Side-chain swaps in a minibinder against methionine–tRNA ligase

The target is methionine–tRNA ligase.

Target sequence: MDNIGFEDFAKMDLRVAEVKECEDVPGADKLYRLTIDVGEERTIVAGIKQHYTREELIGKRIAVVVNLEPRKLRGIMSHGMLLAASNEDKSSVVLLTLDKDIPNGSKIS

Starting binder sequence: SATVRRLAELARMELEDMAGLVADYEVDRRERAERGEGPEEFDWADAVEYIHDTVFMFDLALPSDFLERGLAYAEQQ

Predicted structure:
């Protein structure tokens, strides 16, 4: 595995986000549609329903990549990607979170 | 449909879910083509790459050999 230059890392725009709403996706038993606050409102879609309940997610602070090209899944456009640690078969998916408070939209690096 | 079924098997995914991913790719391809930014025709290799990237972006499981085997199958189509 080769090292990357700092310029490659610097291309990513990573932000603190707070989950404000969490909705099921009709017909998709593994997906949530999340409304998040990253200093502005944004919708993302994530395949974490088998790992987190709605109650665990509302109010949770997470790390999000906000400058990925939007991607559609099951007809829903996702405008970012949350960061998680996982094993290879995704039987365990664990969200990255913050251990201290800082404003939504704060830069992560 | 036979190709969708085979890709679903390779991805260890329900047929309906794979069909949805293929449909999502086709919509994306068509919209890009309308803007002059993408291929005018459907291509299975592009669909396989789209599916691979999409599944990983949404934290969903995919066999580690799906991209390799899917692309190999797409070449035969």
């Amino acid at each position: 595995m080769d090292n990357i230059g700092f310029e490659d890392f610097a291309k990513m725009d990573l932000r603190v986000a707070e989950v404000k709403e969490c909705e099921d996706v009709p017909g998709a038993d593994k997906l949530y549609r999340l409304t998040i606050d990253v200093g502005e409102e944004r919708t993302i879609v994530a395949g974490i329903k088998q790992h987190y309940t709605r109650e665990e997610l509302i109010g949770k602070r997470i790390a999000v990549v906000v400058n990925l090209e939007p991607r559609k899944l099951r007809g829903i456009m996702s405008h970012g990607m949350l960061l998680a640690a996982s094993n290879e078969d995704k039987s365990s998916v664990v969200l990255l979170t913050l251990d201290k408070d800082i404003p939504n939209g704060s830069k992560i690096s | 449909s036979a190709t969708v079924r085979r890709l679903a098997e390779l991805a260890r995914m329900e047929l309906e879910d794979m069909a949805g991913l293929v449909a999502d790719y086709e919509v994306d391809r068509r919209e890009r083509a309308e803007r002059g930014e993408g291929p005018e025709e459907f291509d299975w290799a592009d669909a396989v790459e789209y599916i691979h990237d999409t599944v990983f972006m949404f934290d969903l499981a995919l066999p580690s050999d799906f991209l390799e085997r899917g692309l190999a199958y797409a070449e035969q189509q």

Every structure and binding outcome described here is a computed prediction, not a measurement.

1. What does Thr54→Asp, in the binder's third helix, do to the starting design? Result: The swap is expected to reduce affinity greatly. Thr54 hydrogen-bonds to the target's Arg71 and rests against it. An acid might seem a natural partner for arginine, but this variant cannot be placed reliably on the target, so there are no new contacts to interpret. The starting design remains the reference, the best design so far, on which each variant is built.

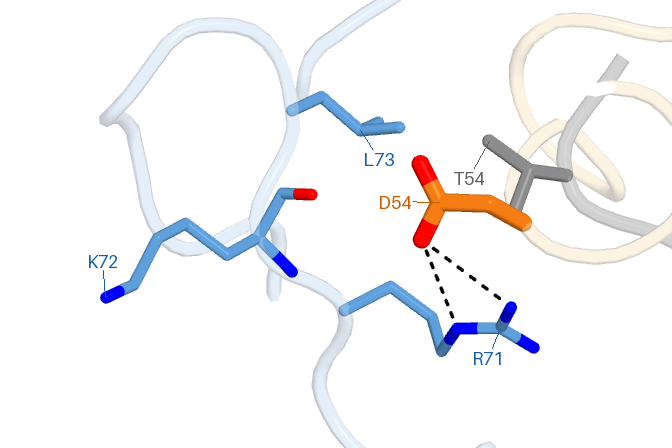
Thr54→Asp, with the old side chain in gray, the new one in orange, and target residues Arg71, Lys72 and Leu73 in blue. Dashes in these pictures mark polar contacts in a single prediction; the description keeps to bonds found in a majority of the models.

2. Does Asp59→Glu, in the binder loop after helix 3, make a difference? Result: Predicted affinity is about the same, and the swap is not kept. Asp59 only grazes the target, while the longer glutamate forms a salt bridge with target Lys90. Elsewhere, binder Asp17 trades its bridge to target Arg74 for one to Lys30, close to the like charge of target Asp29. The gains and losses may cancel.

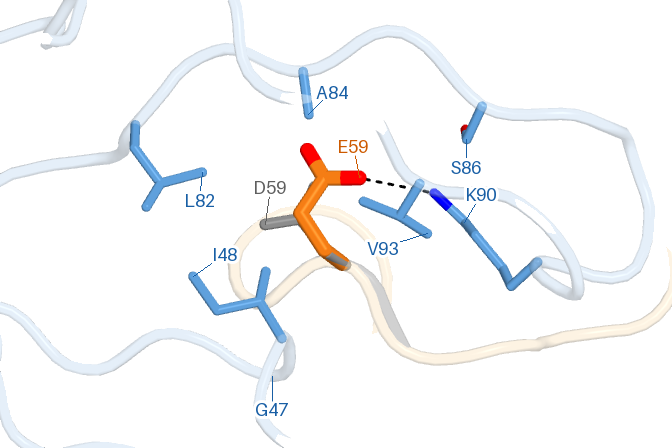
Asp59→Glu among target residues including Leu82, Ala84, Lys90 and Val93.

3. How does a larger ring, Tyr50→Trp, fare in binder helix 3? Result: It is expected to help, and this variant becomes the reference. Tryptophan keeps the backbone hydrogen bond and packing with target Arg71 and also reaches Leu73. In binder helix 2, Gly20 and Asp24 engage target Arg74 as Asp17 releases it. The broader ring probably covers this surface more fully, and the shifted contacts may contribute too.

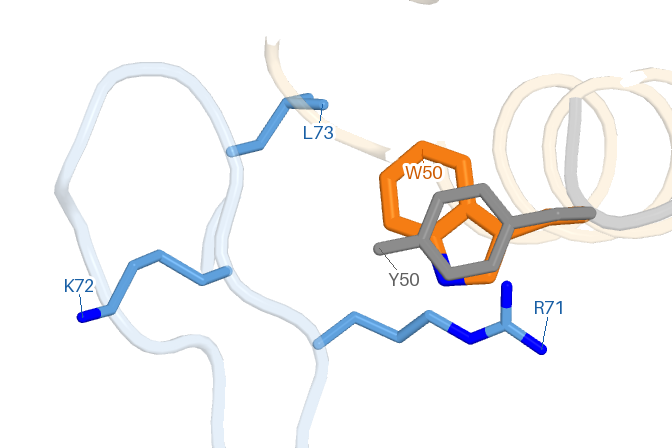
Tyr50→Trp beside target Arg71, Lys72 and Leu73.

4. What happens with Thr54→Glu, one helical turn from the binder's Trp50? Result: This is expected to hurt badly, so threonine stays. In the reference, Thr54 hydrogen-bonds to target Arg71 and lies against Leu73. With glutamate, no dependable bound arrangement emerges. Since aspartate behaves alike, the site may have little tolerance for a negative charge at either side-chain length.

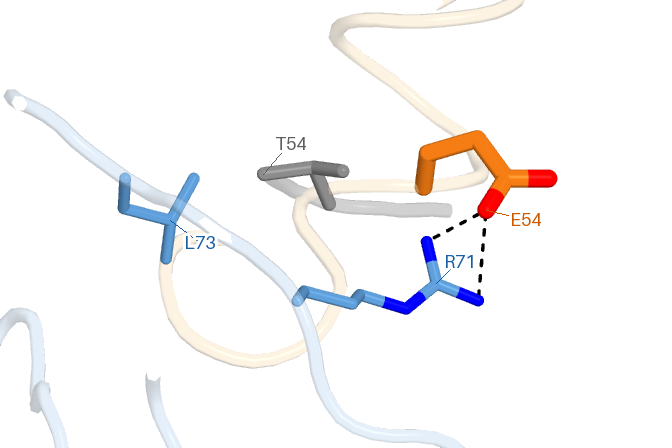
Thr54→Glu with target Arg71 and Leu73.

5. What follows when Glu31→Gln removes a charge from binder helix 2? Result: The swap is expected to reduce affinity and is set aside. Glu31 lies along target Lys72 and forms a salt bridge with it, whereas glutamine makes no lasting contact. Binder Gly20 and Asp24 also lose bonds to target Arg74. Glutamate and glutamine are nearly the same size, which points to the charge as the useful feature.

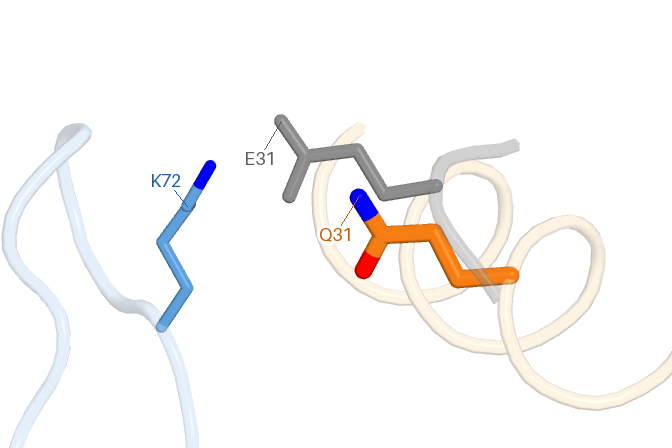
Glu31→Gln next to target Lys72.

6. How does the binder's loop respond to Ala61→Pro? Result: Proline is expected to enhance affinity, and it joins Trp50 in the reference. Both alanine and proline sit against target Lys90, and the only added contact is a salt bridge from binder Asp17 to target Lys30. Proline restricts the backbone, so it may hold the loop in a shape suited to binding, though the contacts do not establish this.

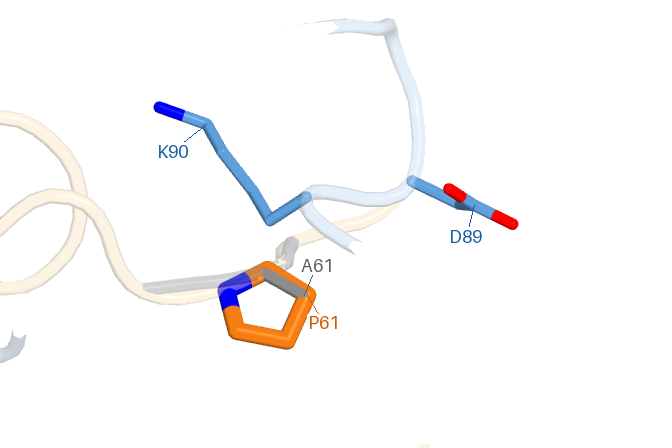
Ala61→Pro near target Asp89 and Lys90.

7. What is the effect of Met57→Tyr, late in binder helix 3? Result: It is expected to hurt, and methionine is retained. Met57 nestles against target Arg71 and Met81. Tyrosine leaves Met81, touches target Leu68, Arg71 and Gly80, and hydrogen-bonds to the backbone of Glu69, Ser78 and Gly80. Meanwhile binder Asp17 loses its bridge to target Lys30. A flexible, nonpolar chain may fit better here than a rigid ring, despite the ring's added hydrogen bonds.

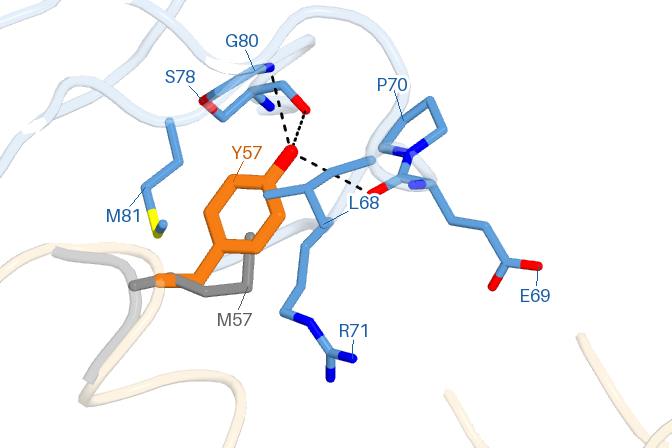
Met57→Tyr among target residues including Leu68, Glu69, Arg71, Ser78, Gly80 and Met81.

8. What if Trp50→Glu puts an acid in place of the ring in binder helix 3? Result: A large loss of affinity is expected, and the reference stands. Glutamate preserves the backbone hydrogen bond to target Arg71 but replaces packing with a salt bridge. Binder Asp24 also loses its bridge to target Arg74. Arginine offers a flat face and a hydrocarbon stem as well as a charge, and covering these appears to matter more here.

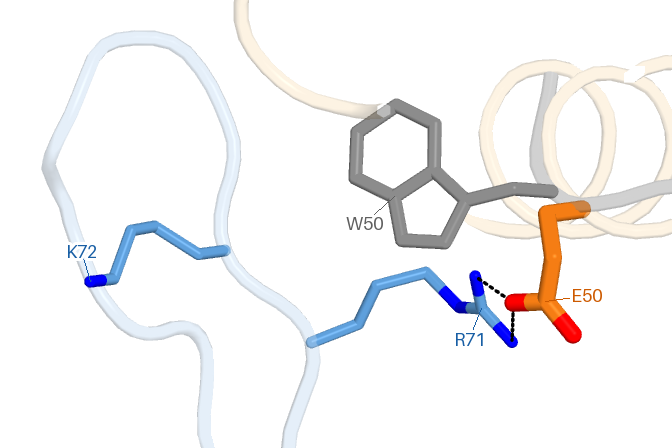
Trp50→Glu beside target Arg71 and Lys72.

9. How does Leu60→Phe, in the binder's loop, compare with the reference? Result: The swap is expected to reduce affinity sharply and is dropped. Leu60 fits against target Lys30 and Gly47, while phenylalanine touches only Lys30. Both side chains are hydrophobic, so shape is the likely issue: a branched chain may settle near the glycine where a flat ring cannot. That lost contact only partly explains so large an effect.

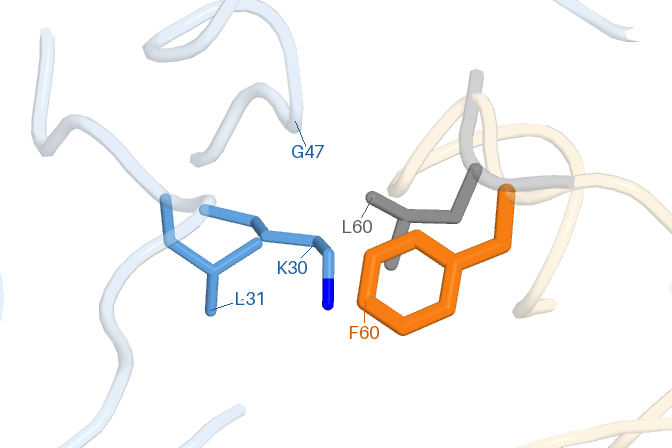
Leu60→Phe with target Lys30, Leu31 and Gly47.

10. What does Thr54→Asp do now that the binder carries Trp50 and Pro61? Result: Once again it is expected to hurt severely, and Thr54 stays. Threonine bonds to target Arg71 and leans on Leu73, while the aspartate variant has no trustworthy placement. The swaps adopted elsewhere do not appear to make this helix position any more tolerant of an acid.

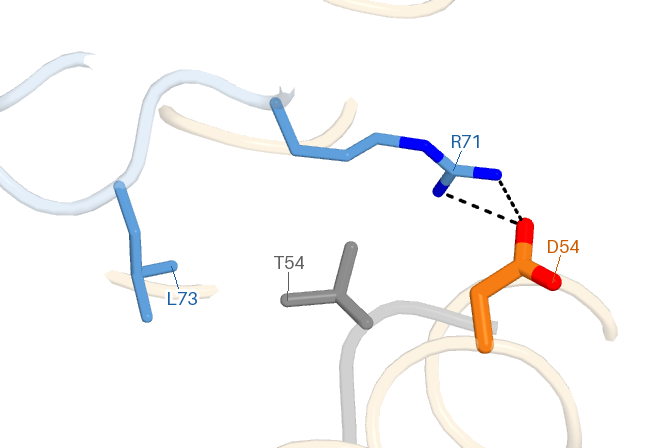
Thr54→Asp next to target Arg71 and Leu73.

11. Does trimming a side chain in binder helix 3, Asp53→Ala, matter? Result: Alanine is expected to reduce affinity, so it is not adopted. Either residue only brushes target Arg71, and the local contacts do not explain the outcome. Farther away, binder Asp59 loses its packing with target Val93, and binder Leu60 with target Gly47. Aspartate may offer a longer-range attraction to the arginine.

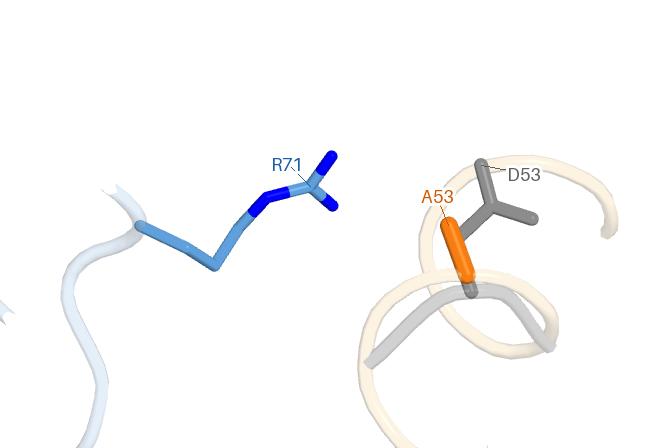
Asp53→Ala near target Arg71.

12. What comes of Asp59→His in the binder's loop? Result: Histidine is expected to help, making this the new reference. By this stage Asp59 forms a salt bridge with target Lys90 and touches Val93. Histidine exchanges these for a hydrogen bond to the backbone of target Leu82 and packing against Ala84. A compact, largely uncharged ring plausibly suits these nonpolar strand residues while still satisfying a backbone polar group.

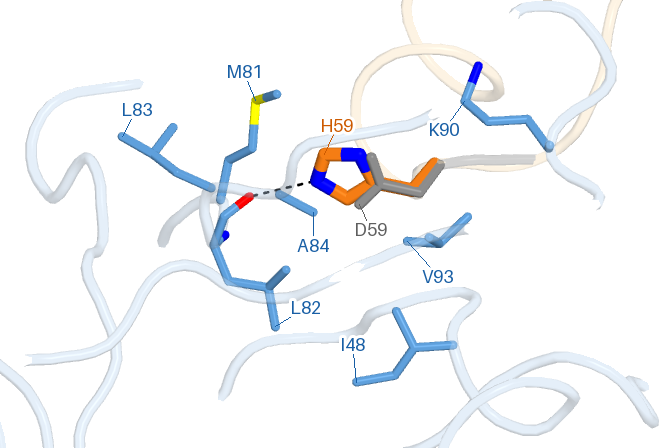
Asp59→His among target residues including Leu82, Ala84, Lys90 and Val93.

13. And His59→Trp, at the same binder position? Result: This swap is expected to hurt, and histidine stays. Tryptophan keeps the bond to the target's Leu82 backbone and spreads across Met81, Leu82, Leu83, Ala84, Lys90 and Val93. However, binder Asp17 loses its bridge to target Lys30, and binder Gly20 its hydrogen bond to target Arg74. The bulkier ring may shift the whole binder, gaining local contact at the expense of helix 2.

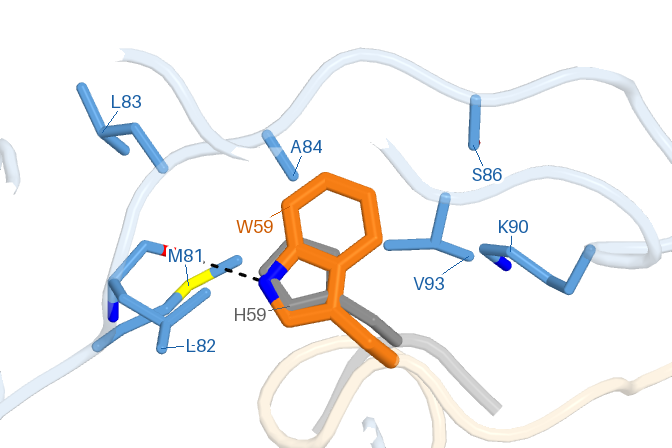
His59→Trp with target residues including Met81, Leu82, Leu83, Ala84, Lys90 and Val93.

14. How does a small polar residue, Trp50→Ser, perform in binder helix 3? Result: Serine is expected to reduce affinity, leaving the reference unchanged. It retains the backbone hydrogen bond to target Arg71 and adds another hydrogen bond, but the ring's packing is gone. Binder Asp53 gains a bridge to that arginine, while Gly20 and Asp24 lose bonds to target Arg74. As with glutamate, polar contacts seem a poor substitute for aromatic surface.

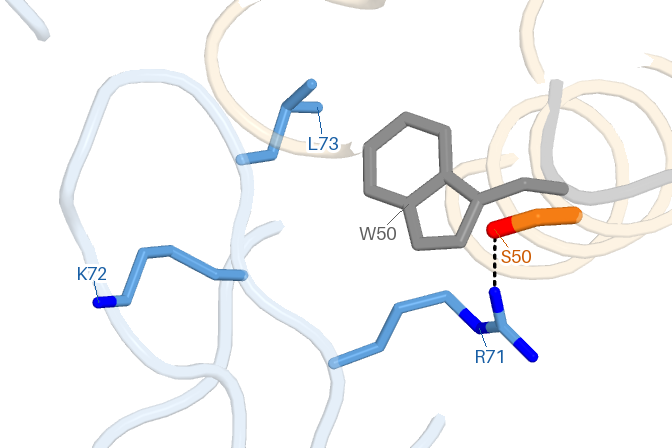
Trp50→Ser beside target Arg71, Lys72 and Leu73.

15. What does Ser64→Thr do farther along the binder's loop? Result: Little change in affinity is expected, and serine is kept. Ser64 scarcely reaches target Glu88, whereas threonine, with its extra methyl group, rests against it. A small added contact with a charged loop residue probably buries too little nonpolar surface to count.

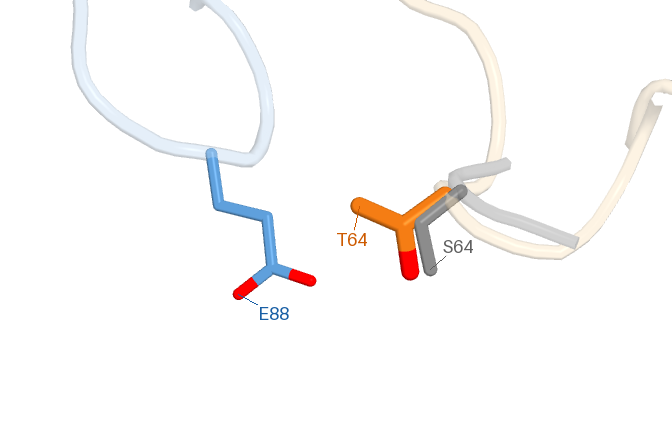
Ser64→Thr next to target Glu88.

16. What happens when Phe58→Leu alters the end of binder helix 3? Result: The swap is expected to enhance affinity and is carried into the reference. Phenylalanine contacts target Val45, Arg71, Leu73 and Ser78. Leucine keeps Val45 and Leu73 but trades the other two for Leu31 and Ala46, and the main-chain hydrogen bond with target Gly47 persists. Its packing partners are now all nonpolar, suggesting that the smaller, branched chain seats better in this hydrophobic patch.

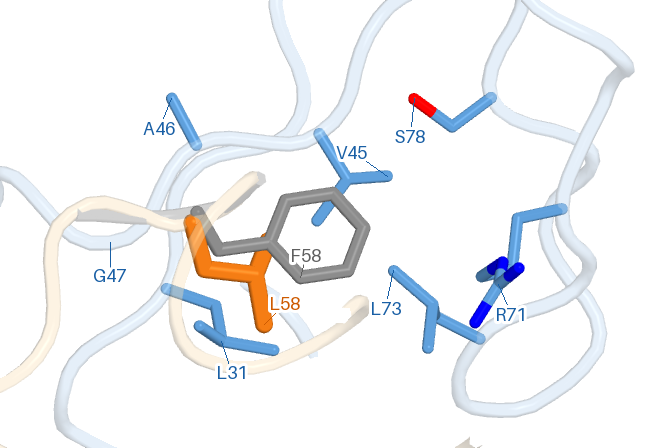
Phe58→Leu among target Leu31, Val45, Ala46, Gly47, Arg71, Leu73 and Ser78.

17. How does Phe56→Asn, also in binder helix 3, affect the design? Result: Predicted affinity hardly moves, and the reference keeps phenylalanine. Phe56 lies against target Met81, while asparagine only skims Met81 and Lys90. This particular hydrophobic contact appears to contribute little.

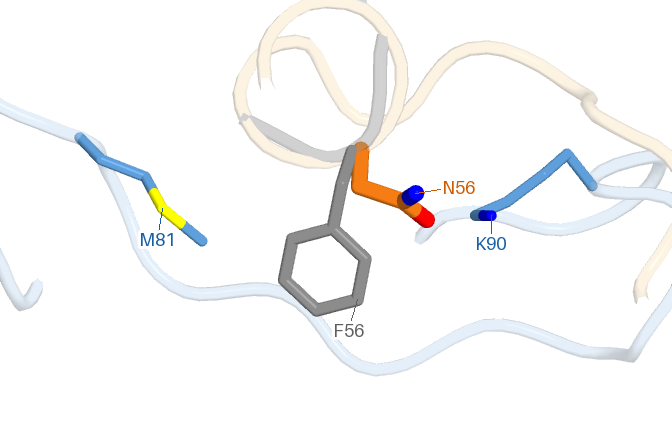
Phe56→Asn near target Met81 and Lys90.

18. What is the outcome of Asp24→His in binder helix 2? Result: It is expected to hurt greatly, so aspartate stays. Both residues press against target Leu73 and Arg74 and hydrogen-bond to the Arg74 backbone, but only aspartate forms a salt bridge with that arginine. Binder Gly20, Glu31 and Trp50 also lose bonds to target Arg74, Lys72 and Arg71, respectively. The charge pair may keep the binder aligned along this whole basic stretch.

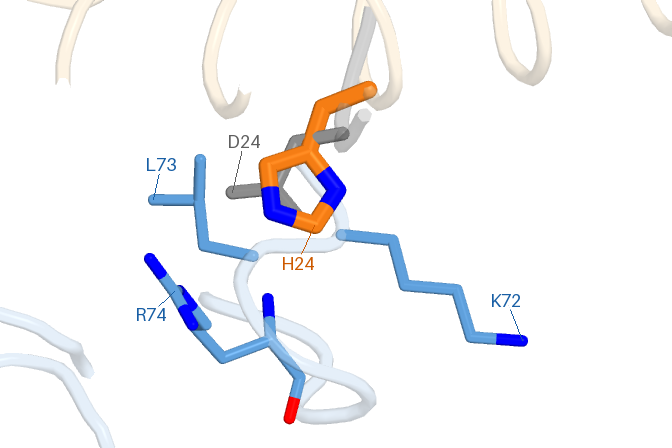
Asp24→His with target Lys72, Leu73 and Arg74.

The best design overall is variant 16, which carries Tyr50→Trp/Phe58→Leu/Asp59→His/Ala61→Pro. It is expected to bind far better than the starting design, and its interface is predicted with confidence.

Final binder sequence: SATVRRLAELARMELEDMAGLVADYEVDRRERAERGEGPEEFDWADAVEWIHDTVFMLHLPLPSDFLERGLAYAEQQ

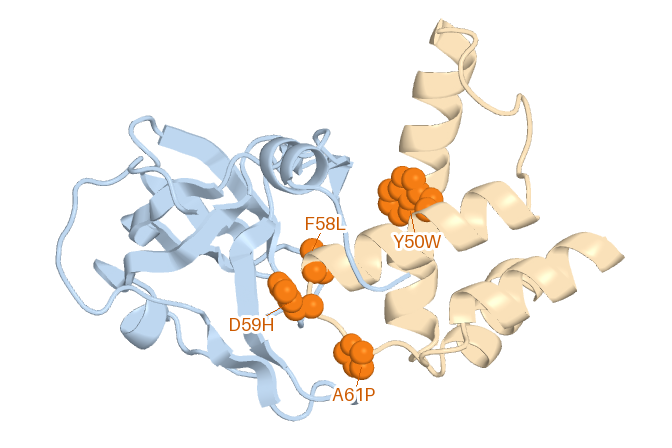
The whole final complex, with the target in pale blue, the binder in pale orange, and the side chains that differ from the start as orange spheres.

What does this target want from a binder? Along the target's stretch from Arg71 to Arg74, the predictions favor acids on binder helix 2 and close packing from helix 3. Binder Asp24 and Glu31 pair with target Arg74 and Lys72. Target Arg71 is best met by a broad aromatic ring at binder position 50, a small neutral hydrogen-bonding threonine at 54 and a flexible methionine at 57, with Asp53 nearby.

Where helix 3 runs into the loop, the predictions favor moderate size. Leucine at binder position 58 fits the target's nonpolar Leu31, Val45, Ala46 and Leu73, and histidine at 59 bonds to the target's Leu82 backbone. Leucine at 60 lies against target Lys30 and Gly47, and proline at 61 against target Lys90. Binder positions 56 and 64 appear indifferent to the swaps tried.

The predictions disfavor acids at binder positions 50 and 54, despite the neighboring arginine, as well as serine at 50 and removal of the acids at 24, 31 or 53. They also disfavor bulky rings from 57 through 60, even where those rings touch more of the target.